User: The target is the ribonuclease P protein component from Cytophagales: MRDCTFSKRERLHSKKLIKELFAKGSSFFLYPFKVIYLNQPNDTTHRLLVSVSKKKLRRAVDRNYIKRRVKEAYRLNKYVLEERGVPKKLIALIYVSQDLMGYREIEPKLKKILHKIPAAKNPTNE

The starting nanobody, numbered sequentially, is: QVQLVESGGGSVQAGGSLRLSCAASGTTASKYFMGWFRQAPGKEREGVAALFSQYDTTYYADSVKGRFTVSLDNAKNTVYLQMNSLKPEDTALYYCAATSAQEVDLGEPSSYDYWGQGTQVTVSA

The predicted pose of the binder on its target:
Amino acid sequence: MRDCTFSKRERLHSKKLIKELFAKGSSFFLYPFKVIYLNQPNDTTHRLLVSVSKKKLRRAVDRNYIKRRVKEAYRLNKYVLEERGVPKKLIALIYVSQDLMGYREIEPKLKKILHKIPAAKNPTNE
Amino acid sequence: QVQLVESGGGSVQAGGSLRLSCAASGTTASKYFMGWFRQAPGKEREGVAALFSQYDTTYYADSVKGRFTVSLDNAKNTVYLQMNSLKPEDTALYYCAATSAQEVDLGEPSSYDYWGQGTQVTVSA
């Protein structure tokens, strides 16, 4: 049975690590996300930050709704990183759309993102 | 028939500034990922900056962060690259590029579909 949990350790909260991710991380765009990632080879898990643009979704209830759907899609699909042998990463998913997308729209996009994050040490492209 | 025409290149001493322009026609630039790339002699083309105005998304290469700013003038359908604190290593042929793809490796030339002919920037010591 695939691991579908999303523990506290898998969440990126450290201000130091967040600064490092944004300063040194590699990035790509896959609508509706800007994706930033950084290798953390000594870590025991991948760590995820989900951010939703206040500029595009002004209501907190809408931002929280998107965050919950993104986290759920990650929880159910993070097995892709393990099956691909991806080294542990810090990952930021930044939702930049004005659209209030449903789960069935978000999930395929999240899954494509997880297939695109490099398994190699050089994180620019596979 | 998307066309991109760069201008504003030239020679400048180190520490100086230049502003490059990329006039777009045949499309609305705000609906495209608009990128600036550069190529020095004997080197691979590399990403410098990019902007997708519709999604308020920017990208800057580490070597230019804090010195270069990308922007868009919707009325003129023109993308700008403001280059401040120029260094000799910024010397290159600068290209404007565009794509409407929904998946873009922000600094990678292969992600972009349309290209200008380039404008030369030369920075002397």
């Amino acid at each position: 049975m695939r691991d579908c949990t999303f523990s506290k350790r898998e969440r990126l909260h450290s201000k130091k690590l967040i600064k490092e991710l944004f300063a040194k991380g590699s990035s790509f765009f896959l609508y509706p996300f800007k994706v930033i990632y950084l290798n953390q080879p000594n870590d025991t898990t991948h760590r995820l930050l989900v951010s939703v643009s206040k500029k595009k979704l002004r209501r907190a209830v809408d931002r929280n709704y998107i965050k919950r759907r993104v986290k759920e899609a990650y929880r159910l699909n993070k097995y892709v990183l393990e099956e691909r042998g991806v080294p542990k990463k810090l990952i930021a998913l930044i939702y930049v759309s004005q659209d209030l997308m449903g789960y069935r729209e978000i999930e395929p996009k999240l899954k494509k993102i997880l297939h695109k994050i490099p398994a190699a040490k050089n994180p620019t492209n596979e | 028939q998307v066309q991109l025409v760069e201008s504003g290149g030239g020679s400048v001493q180190a520490g100086g500034s230049l502003r490059l322009s990329c006039a777009a026609s045949g499309t609305t630039a705000s609906k495209y990922f608009m990128g600036w790339f550069r190529q020095a002699p004997g080197k691979e083309r590399e990403g410098v900056a990019a902007l997708f105005s519709q999604y308020d998304t920017t990208y800057y290469a580490d070597s230019v962060k804090g010195r270069f700013t990308v922007s868009l003038d919707n009325a003129k359908n023109t993308v700008y690259l403001q280059m401040n604190s120029l260094k000799p290593e910024d010397t290159a042929l600068y290209y404007c590029a565009a794509t409407s793809a929904q998946e873009v490796d922000l600094g990678e030339p292969s992600s972009y579909d349309y290209w200008g002919q380039g404008t030369q920037v030369t920075v002397s010591a």

All structures and binding changes here are computed predictions, not observations.

Which way does affinity move with T to D at binder position 58 and Q to L at 102?

Model: Upward, by prediction, so this candidate becomes the running best. In CDR2, D58 keeps its backbone hydrogen bond to target K34 and adds a salt bridge with it. In CDR3, L102 preserves the backbone pairing and packing with target Y31, a ring that plausibly suits leucine. Binder E103 stops packing against target K116. Either swap could explain the gain.

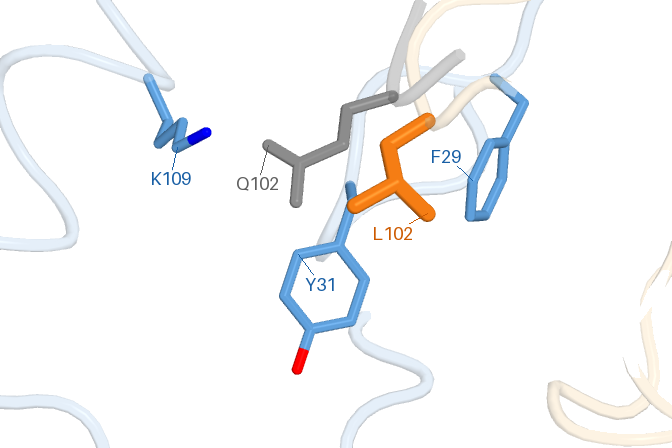
Q to L at 102 near target F29, Y31 and K109, with the old side chain gray, the new orange and target residues blue. Dashes in these pictures mark polar contacts in a single prediction; the discussion ignores those that don't recur across predictions.

User: Do T to I at 57 and L to W at 106 strengthen or weaken binding?

Model: They are predicted to strengthen it, and both carry forward. The more hydrophobic I57 reaches target F29 as well as K34. W106 only grazes target S27, whereas leucine lay against F28. Binder Y59 now meets target S27 and K34, though D58 loses its salt bridge. The extra CDR2 packing may outweigh the losses.

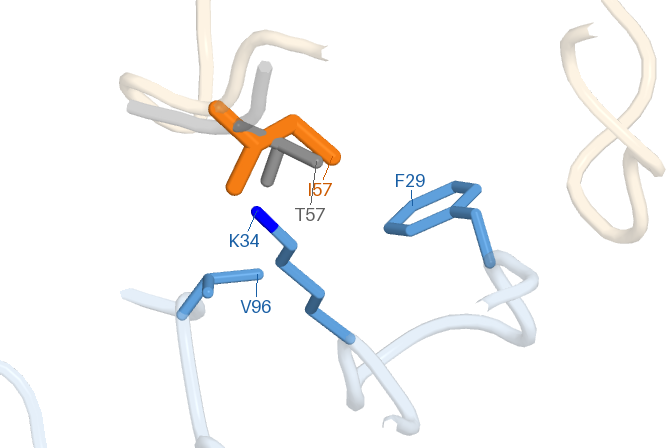
T to I at 57, beside target F29, K34 and V96.

User: Could Y to E at 55 with L to V at 102 boost binding?

Model: No, predicted binding falls sharply, and the candidate cannot be placed reliably on the target. Y55 normally rests against target F29, Y31, V96 and S97, a largely hydrophobic patch that probably suits a charge poorly. The shorter valine may also cover target Y31 less well.

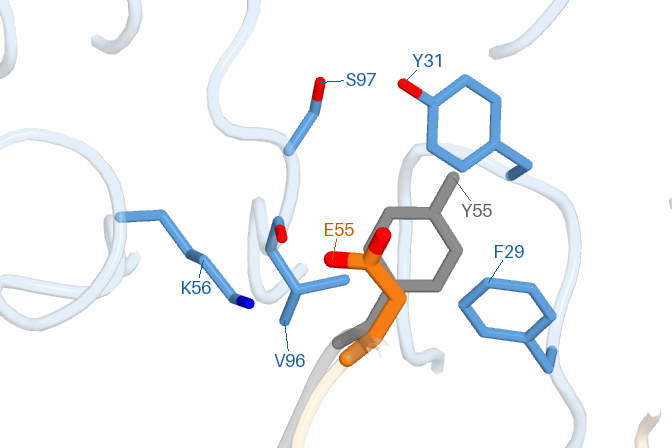
Y to E at 55, among target F29, Y31, V96 and S97.

User: Is binding diminished by I to T at 57 and S to N at 100?

Model: No, it is predicted to improve, making this the running best. The restored T57 keeps target K34 and trades F29 for V96. Neither serine nor asparagine at 100 touches the target consistently, so the contacts leave the gain largely unexplained.

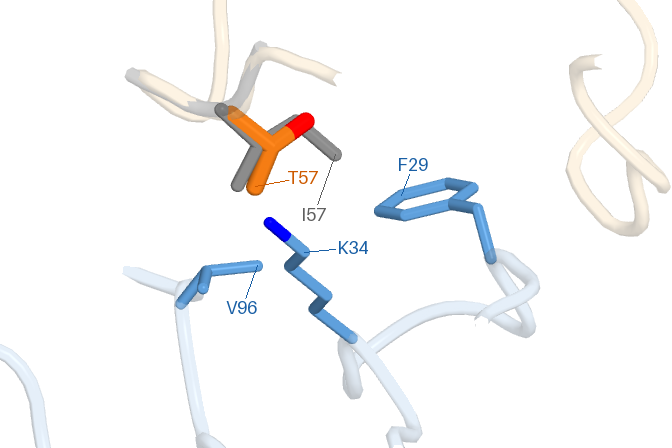
I to T at 57, near target F29, K34 and V96.

User: With L to E at 102 and W to A at 106, how would the binder fare?

Model: Likely worse than the running best, which stays. E102 retains the backbone bond to target Y31 and forms a salt bridge with K109, but no longer packs on the ring. A106 has no lasting contact, and binder Y59 leaves target S27 and K34. The new charge pair apparently cannot repay the lost packing.

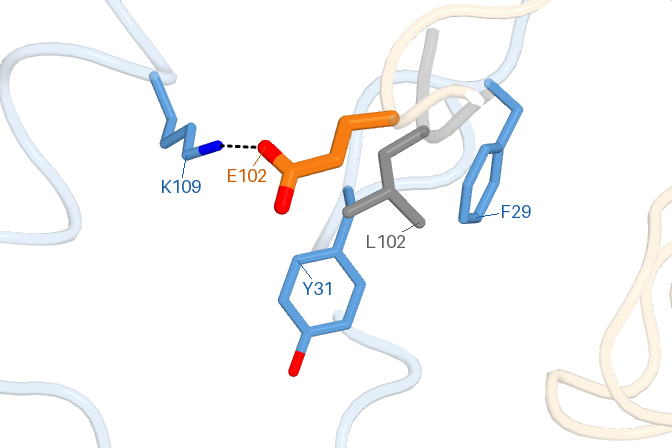
L to E at 102, with target F29, Y31 and K109.

User: True or false: T to R at 57 with L to S at 102 changes binding very little.

Model: False; predicted binding deteriorates greatly, with no dependable binding position. T57 sits against target K34 and V96, where arginine might bring crowding and charge repulsion. Serine also offers target Y31 much less nonpolar surface than leucine.

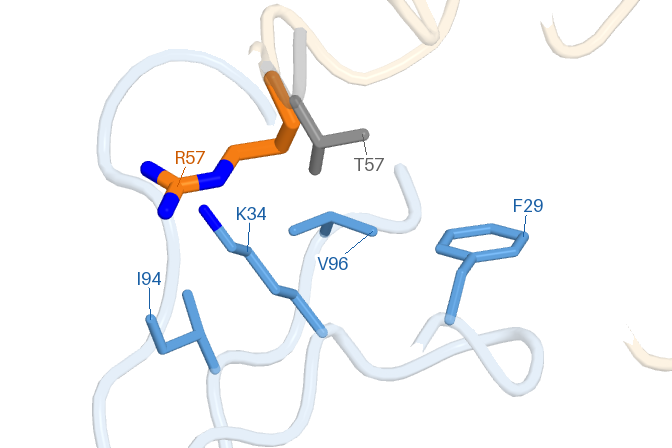
T to R at 57, overlaid on the earlier pose near target F29, K34, I94 and V96.

User: Where does affinity go with D to E at 56 and Y to R at 59?

Model: Steeply downward in the prediction, and the placement becomes uncertain. In the running best, D56 pairs with target K56, while Y59 lies against target S27 and K34. Glutamate keeps the charge but changes its reach, and arginine could repel K34. Their effects cannot be separated.

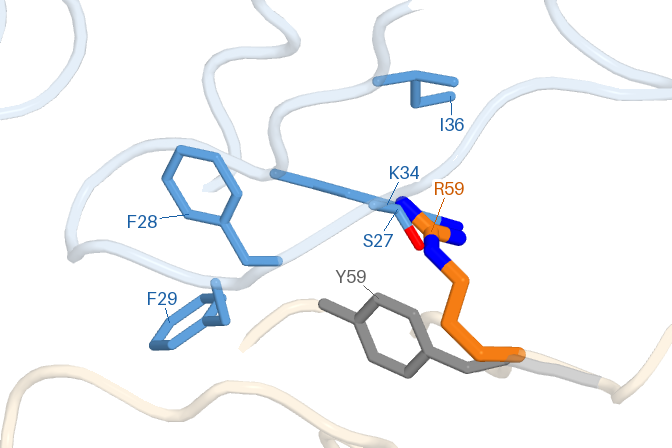
Y to R at 59, overlaid on the earlier pose near target S27, F29 and K34.

User: Is binding stronger or weaker with F to Y at 33 and F to H at 52?

Model: Much weaker, as modelled. The original phenylalanines, in CDR1 and CDR2, press against target F29. Y33 still does, but the more polar H52 loses steady contact, and binder D56 loses its salt bridge. Binder V104 gains packing on F29, apparently too little to compensate.

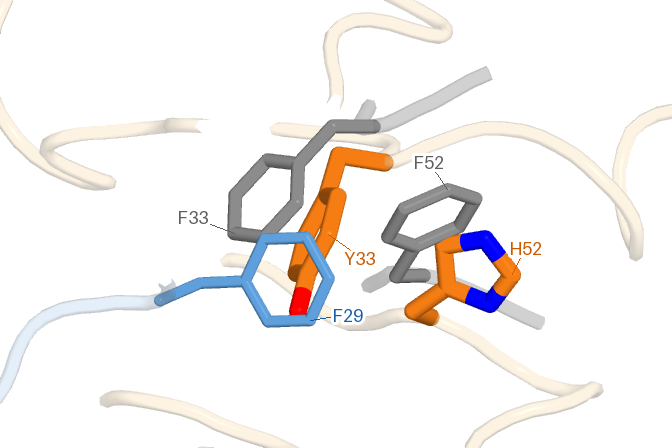
F to Y at 33 and F to H at 52, around target F29.

User: Might D to Y at 56 and E to Q at 103 improve binding?

Model: No, expect a large drop, with no trustworthy arrangement of the complex. D56 pairs with target K56, and E103 bridges to target K112 and K116 while touching L30 and K116. Neutral replacements cannot form salt bridges, which probably matters on this lysine-rich surface.

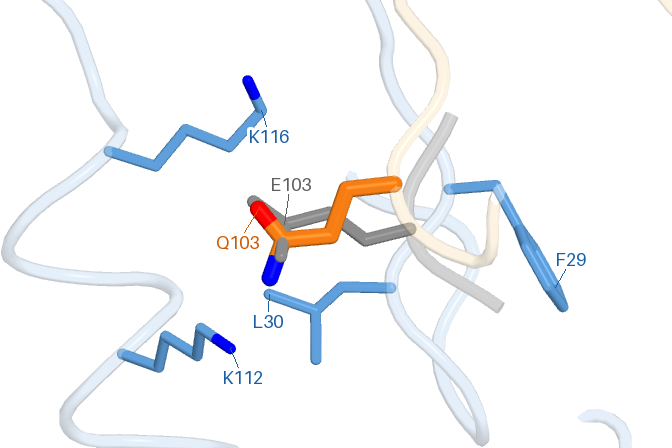
E to Q at 103, near target L30, K112 and K116.

User: Does binding suffer with L to Y at 102 and W to Y at 106?

Model: Yes, severely, by prediction. Y102 keeps leucine's contacts with target Y31, and Y106 spreads across target S27, F28, F29 and K34. However, binder F52 loses target F29, T57 loses K34 and Y59 loses S27. The new CDR3 contacts may come at CDR2's expense.

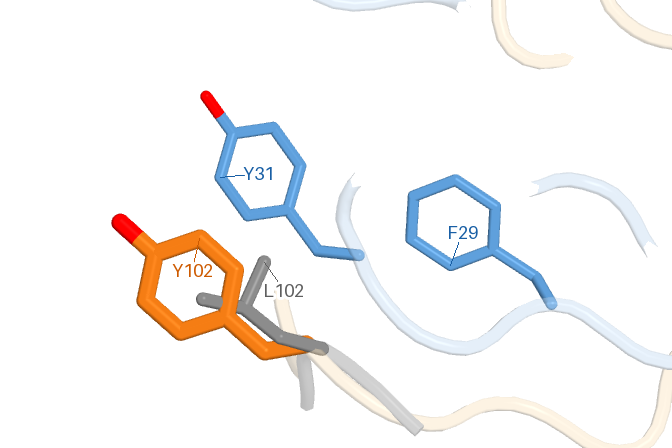
L to Y at 102, beside target F29 and Y31.

User: How would F to L at 52 with L to I at 102 compare with the running best?

Model: Likely far worse. L52 still touches target F29, though without an aromatic ring. I102 holds the backbone bond to target Y31 but loses the packing, perhaps because it branches closer to the backbone. Staying hydrophobic does not seem sufficient.

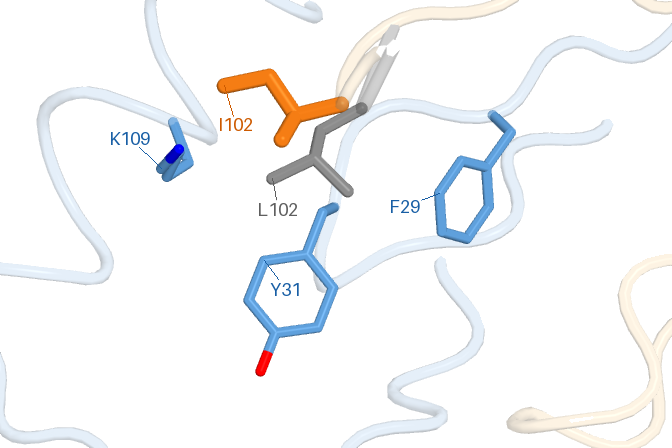
L to I at 102, near target F29, Y31 and K109.

User: True or false: Y to W at 59 with L to P at 102 leaves binding about level.

Model: False; computed binding is much poorer. The bulkier W59 merely brushes target S27 and gives up K34. P102 keeps the backbone bond to target Y31 without leucine's packing. Each site loses a snug fit, which may explain the fall.

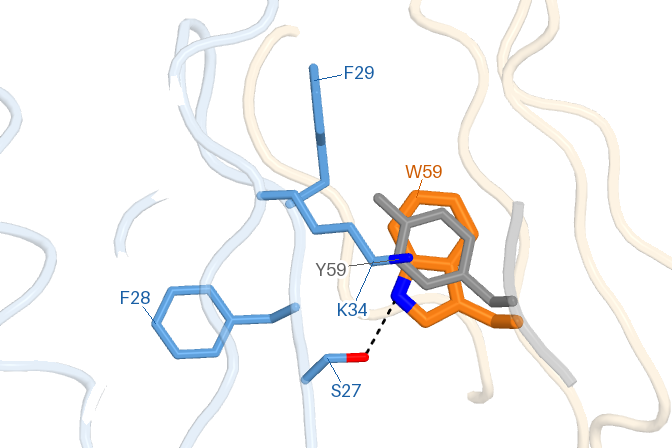
Y to W at 59, near target S27, F28, F29 and K34.

User: Which way do D to T at 58 and D to Y at 105 shift affinity?

Model: Downward, the prediction says. T58 keeps the backbone bond to target K34. Y105 exchanges the salt bridge with target K116 for a hydrogen bond to its backbone and packing on F28, while binder E103 gains packing on target K112. Removing negative charge near lysines may cost more than these contacts return.

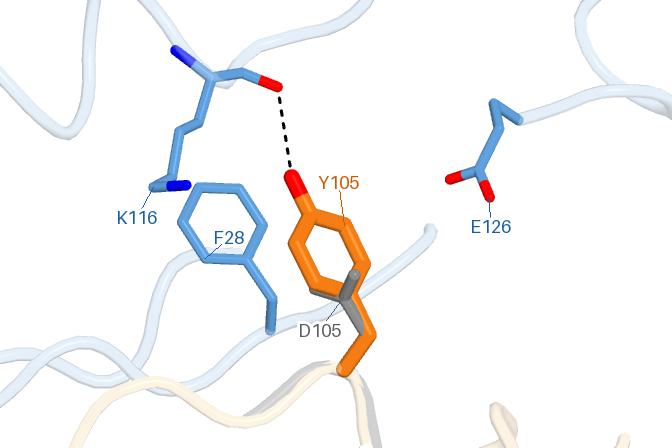
D to Y at 105, with target F28, K116 and E126.

User: Do Y to Q at 55 and D to P at 56 tighten or loosen binding?

Model: They are predicted to loosen it greatly, leaving the binder's position unresolved. Glutamine lacks the ring that lies against target F29, Y31 and V96. Proline removes the charge facing target K56 and may distort CDR2.

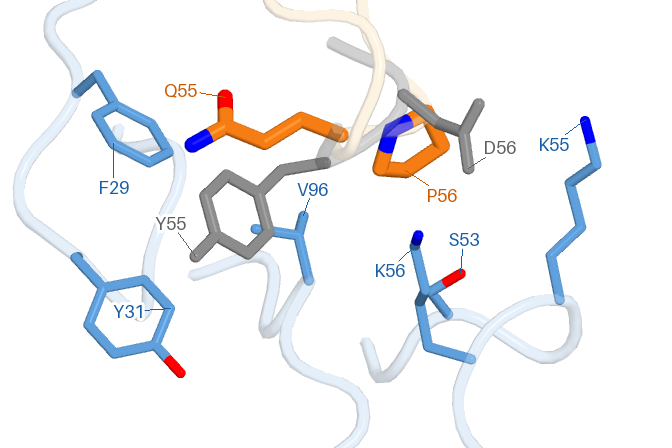
Y to Q at 55 and D to P at 56, overlaid on the earlier pose near target F29, Y31, K56 and V96.

User: Could F to L at 33 with D to P at 56 raise affinity?

Model: No, it likely falls a long way, again without a reliable placement. The swaps remove an aromatic partner of target F29 and the salt bridge to target K56. Proline recurs from the previous candidate, but is never tested alone.

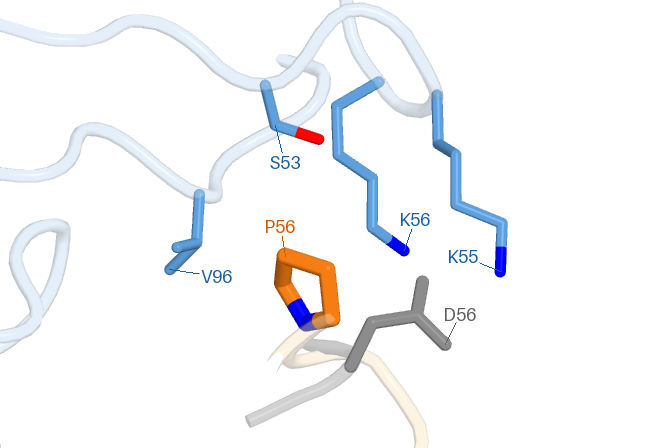
D to P at 56, overlaid on the earlier pose near target K55, K56 and V96.

User: Is binding reduced by F to A at 52 and E to T at 103?

Model: Yes, heavily, in the prediction. A52 appears too short to reach target F29. T103 still touches target L30 but loses the packing on K116 and the salt bridges to K112 and K116.

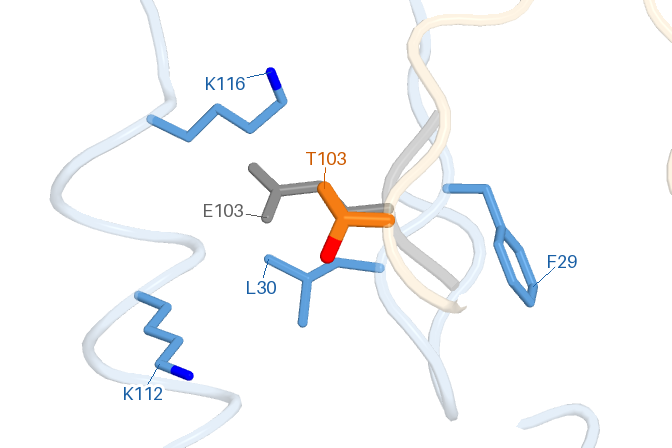
E to T at 103, near target L30, K112 and K116.

User: Which design is best overall, and what does this target want?

Model: The fourth candidate, predicted to bind far better than the start, carries T to D at 58, S to N at 100, Q to L at 102 and L to W at 106: QVQLVESGGGSVQAGGSLRLSCAASGTTASKYFMGWFRQAPGKEREGVAALFSQYDTDYYADSVKGRFTVSLDNAKNTVYLQMNSLKPEDTALYYCAATNALEVDWGEPSSYDYWGQGTQVTVSA

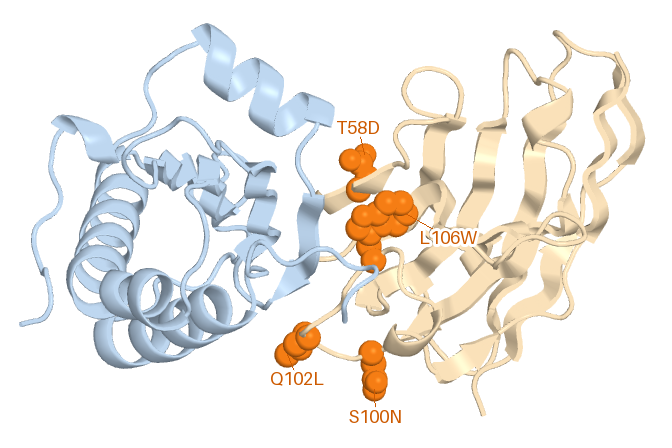
The final complex, target pale blue and binder pale orange, with side chains that differ from the start as orange spheres.

The predictions favor aromatic side chains around target F29, namely binder F33, F52 and Y55, with Y55 also covering target Y31 and V96. They favor leucine at 102 against target Y31, and backbone pairing from binder 102 and 104 to target Y31 and F29. Around target K34, they favor compact T57, D58 and the ring of Y59. Acidic binder residues suit the target's lysines: D56 for K56, E103 for K112 and K116, and D105 for K116.

Since the swaps come in pairs, single-position preferences remain inferences. The predictions argue against removing those rings or acids, placing arginine beside target K34, putting proline at 56, or adding contacts that displace existing packing.